The target is a short-chain dehydrogenase from Halieaceae.

Target sequence: MHPIAILTGASSGIGAAAAEQFLEAQYTVINLSRRECPIPEVTTLTTDLSDTQSLANSSKALCEIVTARGVSSVCLVHNASLMLKDRCDTTDDEAMLQALSVNVLGINTLNRALLPLFPSTSSVLYVGSTLSEKAVAGAYSYIVSKHAQLGMMRATCQDLMGRGIHTALICPGFTDTSMLREHVGNDADVLSSLGEMNSYGRLVAPQEIADLIFWAHHHPVINGAVMHANLGQVEH

Starting nanobody, numbered sequentially rather than by an antibody scheme: DVQLQASGGGSVQAGGSLRLSCVASQNVSELYAMGWYRQVPGSQRERVALIGYRRAYYAGSVEGRFTISRDNAKNSIYLQMNNLKPEDSAVYYCRAYYLDSYWGQGTQVTVSS

Predicted structure:
Amino acid sequence: MHPIAILTGASSGIGAAAAEQFLEAQYTVINLSRRECPIPEVTTLTTDLSDTQSLANSSKALCEIVTARGVSSVCLVHNASLMLKDRCDTTDDEAMLQALSVNVLGINTLNRALLPLFPSTSSVLYVGSTLSEKAVAGAYSYIVSKHAQLGMMRATCQDLMGRGIHTALICPGFTDTSMLREHVGNDADVLSSLGEMNSYGRLVAPQEIADLIFWAHHHPVINGAVMHANLGQVEH
Amino acid sequence: DVQLQASGGGSVQAGGSLRLSCVASQNVSELYAMGWYRQVPGSQRERVALIGYRRAYYAGSVEGRFTISRDNAKNSIYLQMNNLKPEDSAVYYCRAYYLDSYWGQGTQVTVSS
């Protein structure tokens, strides 16, 4: 019997940390992303979540993996995400479609292909954001897409009733990733200021989110939960 | 985009004081950080002071002489510059950090001997 973890966006950051966590627990780990995962034991299926043909190809390969004899459980982690800088009064339809294609429709395609095949004790985990329930200026399409993921998780919980498959939305705060560091020009004092926006005075470590993802997979009691993992980050 | 309007530059004799102001188009309490940078011709901009969510940070060359502060009601930050020295002469720029980083236009500070 062998468990499988399927993660989107595991080439870096939270996704890579989660991949490591599952590998240490002897899971077969599959990454869906545009780039290879740098972790040697992780199998990457090159995937563009906004490309229907790319998703169809990866979904077919994943269906064969999930239905292999001896598969005991599958954890599907929807972590890949696109964030555009835009506003409600200037976002064109193409930009909105781009955000929704990656953050919503790609998830829907993977769920449709894979969830019918999952054994009991499996899980579907959505990596959301503080912006799944809150808003800031300048991230219009992203906020819309992250709120949609909350709706997807709650619907998933109801639609899988009786299957022994659970779901949750995990909402990280400001997390110490190379992407965040590059955004602020690697300025240590600006990074410290972002950390000051929570009650612990530091950025969330990617490993802390990975630990929560791994834990959530093994604890069906949290089925349907929105789990805020932000160290008490200020609300606006 | 966050728009920044810097002002308060001028000429002063060594030992004097100036106060710089920077007004932001967005609520400054929502920004990740704001700061003051300065540039002399032929050099890169250097950070002079930064005000984060809870703390202020200073370059060693100005610590004890300069104070950065924030007024949320006026969407502004300030740089109080005391005991000015000729080497403080530069164009001063304010900067804001949010989903991107944004610069104000410069204000000239000239300190004469």

However plausible they look, all the structures and binding effects here were computed, not measured.

The binder bearing Y53A, in CDR2, was predicted to underperform the starting design. Y53 had rested against the target's E196, M197 and V234, with a backbone hydrogen bond to S193. Alanine offered only a backbone bond to E196, and several hydrogen bonds elsewhere disappeared. Losing the ring's packing probably contributed.

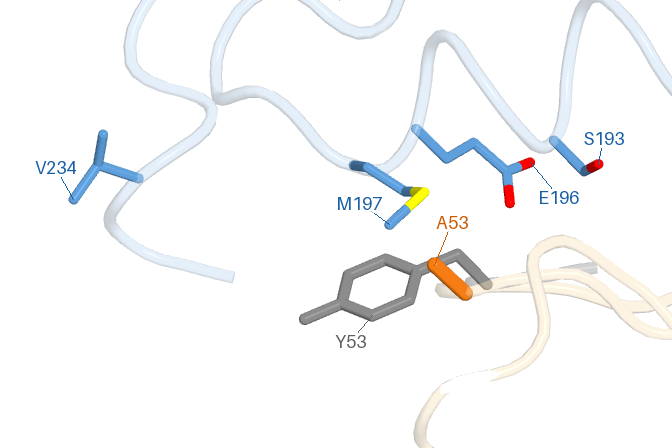
Y53A beside target S193, E196, M197 and V234, with the old side chain gray, the new one orange and target residues blue. Each close-up shows one of several predicted models, with close polar atoms joined by dashes; the discussion ignores those that don't recur across predictions.

Scoring L99Y, in CDR3, suggested much poorer binding. The leucine had nestled against the target's M83, G138 and A139, its backbone bonding to K85 and H183. No reliable binding mode emerged with tyrosine, perhaps because that spot suits a compact aliphatic group better than a long, rigid ring.

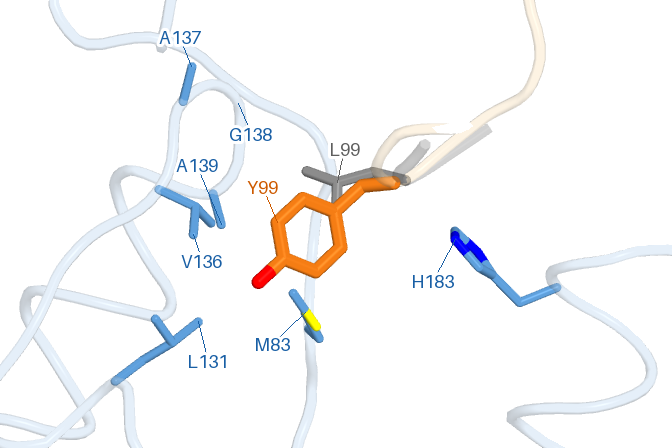
L99Y with target M83, V136 to A139 and H183.

Introducing R55P into CDR2 sharply decreased predicted affinity. R55 had formed a salt bridge with the target's E196, whereas the proline candidate could not be placed with confidence. Proline removes the charge and also restricts the backbone, and either could have hurt.

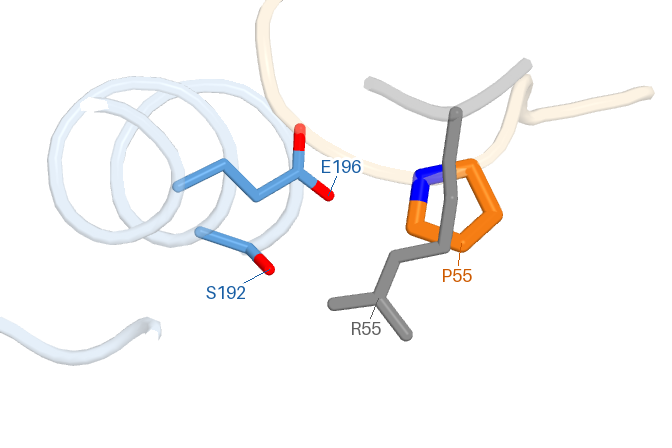
R55P overlaid on the earlier pose, near target S192 and E196.

The binder bearing Y57D, also in CDR2, fell far behind the starting design in the predictions. Y57 had lain against the target's D189 and hydrogen-bonded to S192 and E196. With aspartate, the complex became uncertain. Trading a ring for a negative charge between acidic target residues was the likely problem.

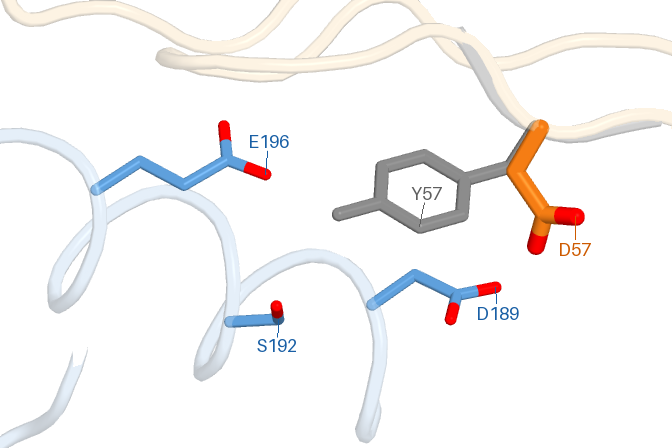
Y57D superimposed on the earlier pose, with target D189, S192 and E196.

Scoring Y97Q, in CDR3, pointed to much weaker binding. Glutamine still touched the target's V190, as tyrosine had, but the binder shifted. Despite some new contacts elsewhere, its Y32 lost hold of target F174, S193 and L194. The ring at 97 may therefore have helped position the whole binder.

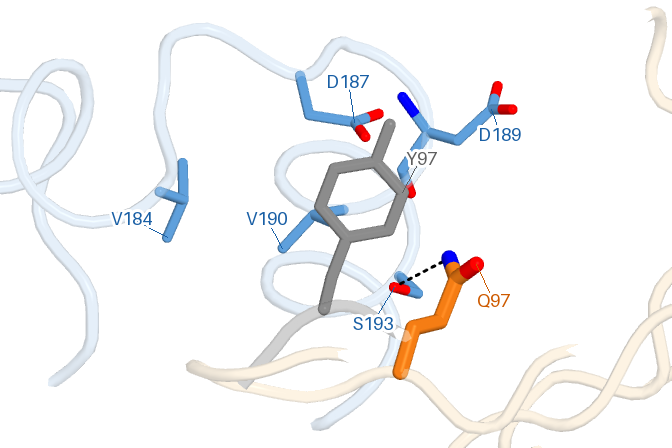
Y97Q near target V184, D187, D189, V190 and S193.

Introducing L50I into CDR2 greatly lowered computed affinity. L50 had sat against the target's D189 and V190, and isoleucine yielded no dependable pose. The two side chains are equally large and similarly hydrophobic, so branching closer to the backbone may have spoiled the fit.

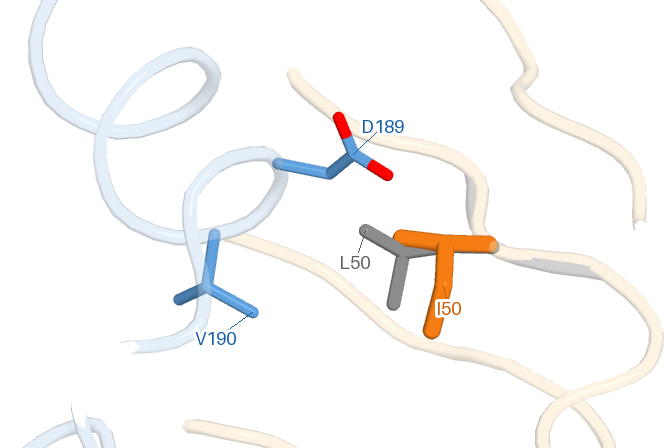
L50I laid onto the earlier pose, beside target D189 and V190.

The binder bearing Y53F was predicted to do far worse than the starting design. Phenylalanine kept the ring that had met the target's E196, M197 and V234, yet no convincing complex was found. Y53's bond to S193 had come from its backbone, so the contacts do not explain why dropping the hydroxyl cost more than cutting back to alanine.

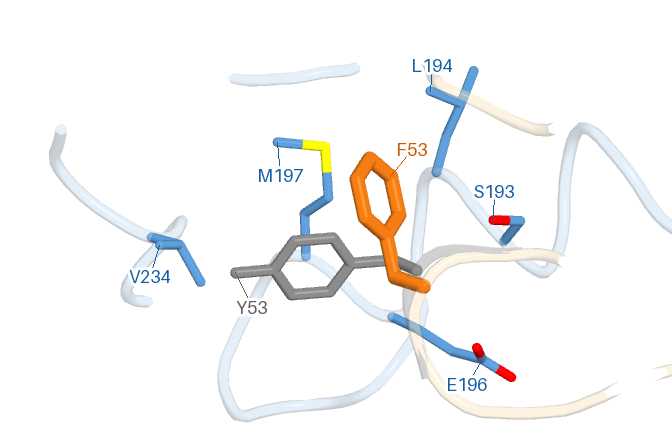
Y53F with target S193, L194, E196, M197 and V234.

Scoring L99Y together with D100T, both in CDR3, suggested far poorer binding. The pair replaced the leucine beside the target's M83 and the aspartate salt-bridged to K85, leaving the binder's placement unresolved. L99Y had done the same alone, so this said little about threonine, except that it provided no rescue.

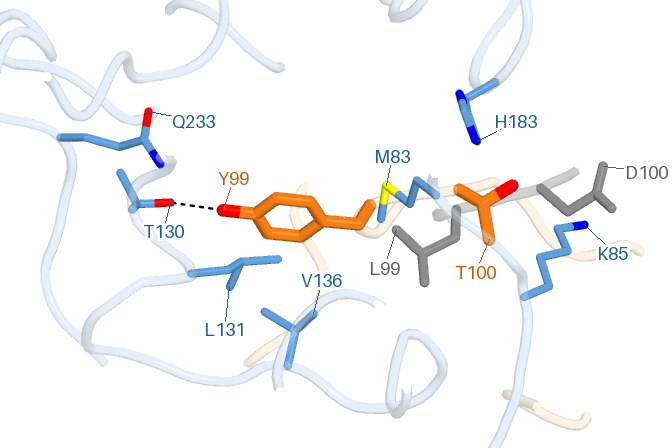
L99Y and D100T among target residues including M83, K85, V136 and H183.

Introducing D100G into the binder increased its predicted affinity, making this candidate the best design so far. The salt bridge to the target's K85 was gone. Instead, G100 bonded backbone to backbone with target H183, while the binder's Y98 and L99 gave up their bonds to that residue and Y32 gained contact with target V184. Glycine's flexibility may have let CDR3 settle more comfortably. An exposed salt bridge can be worth little, since both charges are already well satisfied by water.

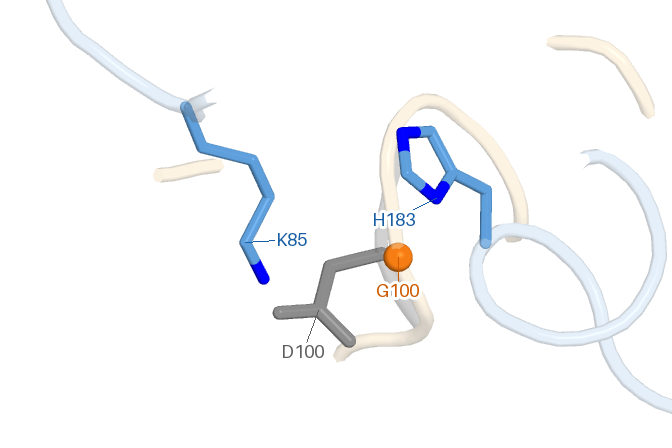
D100G next to target K85 and H183.

With D100G carried forward, the binder bearing Y98D in CDR3 was expected to perform far below the best design so far. Y98 had leaned on the target's A137 and hydrogen-bonded to its backbone. The aspartate candidate had no trustworthy pose, plausibly because a short, charged group could not replace the ring against this nonpolar loop.

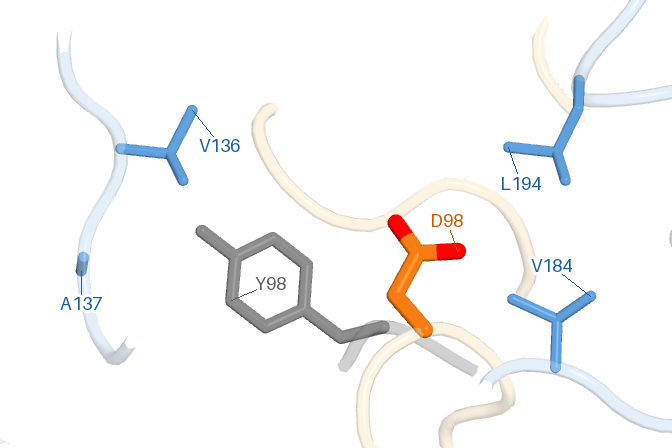
Y98D overlaid on the earlier pose, with target V136, A137, V184 and L194.

Scoring R54K with Y57F, both in CDR2, suggested better binding, and the pair joined D100G in the best design so far. K54 stayed against the target's E196 and F57 against D189, but both positions lost their hydrogen bonds to E196. The binder's G100 and Y32 also parted from target H183 and V184, respectively. These losses do not explain the gain, and neither mutation was tested alone. Still, the contrast with Y57D implied that the ring at 57 mattered more than its hydroxyl.

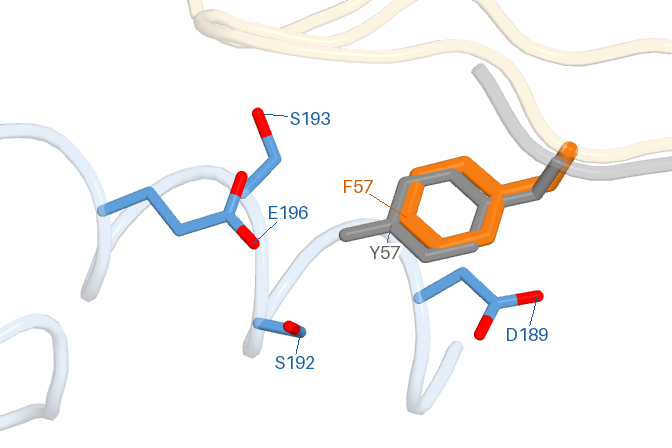
Y57F beside target D189, S192, S193 and E196.

Introducing R55T in CDR2 and Y98E in CDR3 cut the modelled affinity substantially. T55 hydrogen-bonded to the target's E196 in place of the salt bridge. E98 only grazed target A137, lacking tyrosine's hydrogen bond there and its packing on V136, while the binder's L99 lost contacts with target K85 and G138. The blame cannot be divided, although both positions had already responded badly to other mutations.

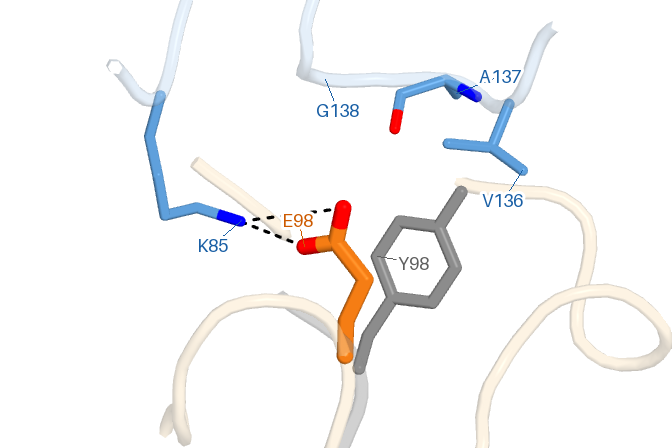
Y98E with target K85, V136, A137 and G138.

The binder bearing Y32T in CDR1 and Y102V in CDR3 trailed the best design so far by a wide predicted margin. Y32 had packed against the target's F174 and L194, with a backbone bond to S193, while Y102 had merely brushed K85. The candidate's binding mode was unclear. Losing Y32's hydrophobic packing seems the likelier cause, though the mutations were not separated.

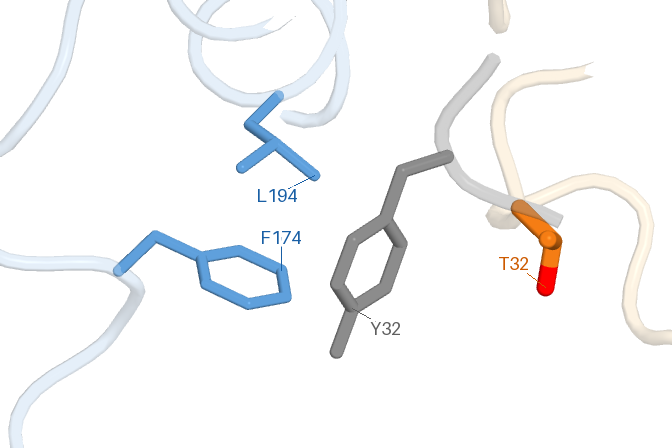
Y32T near target F174 and L194.

Scoring G52S with Y53F, both in CDR2, indicated much poorer binding. Serine made a hydrogen bond to the target's S193, which glycine had hardly reached. However, F53 retained only M197 among tyrosine's partners, and the binder's Y32 and K54 lost their respective contacts with target S193 and E196. Since Y53F had also fared badly in an earlier candidate, serine's own effect remained unknown.

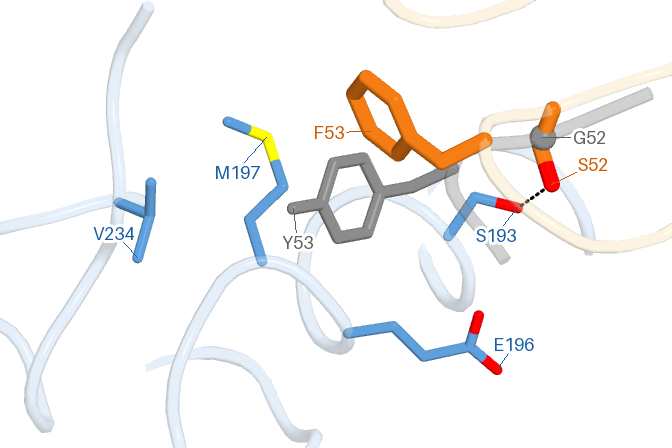
G52S and Y53F with target S193, E196, M197 and V234.

Introducing S101Q into CDR3 raised predicted affinity over the best design so far, and the mutation was kept. Serine had scarcely touched the target's H183, whereas glutamine packed against V184. The binder's Y32 regained V184 too, although Y97 lost it and L99 lost its backbone bond to target K85. The longer side chain probably helped by covering hydrophobic surface that serine could not reach.

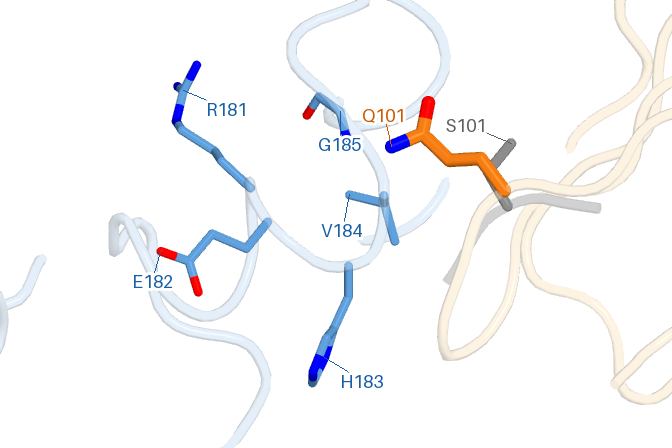
S101Q alongside target R181 to G185.

That candidate was the best overall. It carried R54K, Y57F, D100G and S101Q, had a confidently modelled interface, and was predicted to bind far better than the starting design.

Final sequence: DVQLQASGGGSVQAGGSLRLSCVASQNVSELYAMGWYRQVPGSQRERVALIGYKRAFYAGSVEGRFTISRDNAKNSIYLQMNNLKPEDSAVYYCRAYYLGQYWGQGTQVTVSS

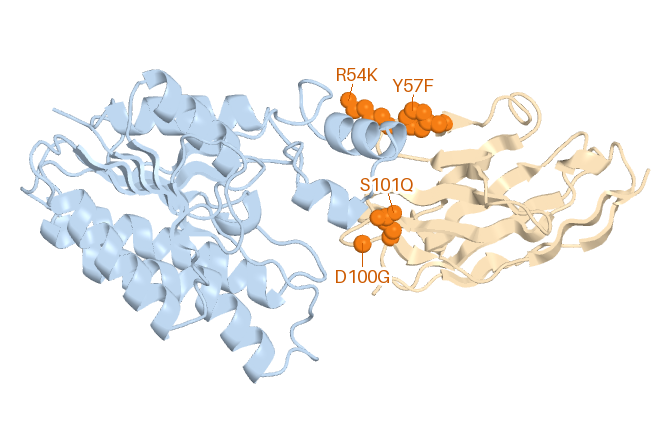
The final complex, with the target pale blue, the binder pale orange and the side chains that differ from the start as orange spheres.

Against this target, the predictions favor a binder that covers the helical stretch from D189 to M197 while reaching the V136 to A139 loop with CDR3. On the helical side, that means keeping binder Y32 against target F174 and L194, L50 and Y97 against V190, and Y53 against E196, M197 and V234. At the loop, it means Y98 on target A137 and the compact L99 among M83, G138 and A139.

The target's acidic residues appear to suit positive partners, with binder R55 facing E196 and framework R47 facing D187 and D189, though R47 was never varied. The predictions also favor lysine at binder position 54 together with phenylalanine at 57, glycine at 100, and glutamine at 101 to reach target V184.

They disfavor acidic side chains at 57 or 98, proline at 55, tyrosine at 99 and glutamine at 97, and even the conservative L50I and Y53F were costly. Preserving close packing looks more useful here than keeping every polar bond, since each predicted improvement gave up a hydrogen bond or salt bridge.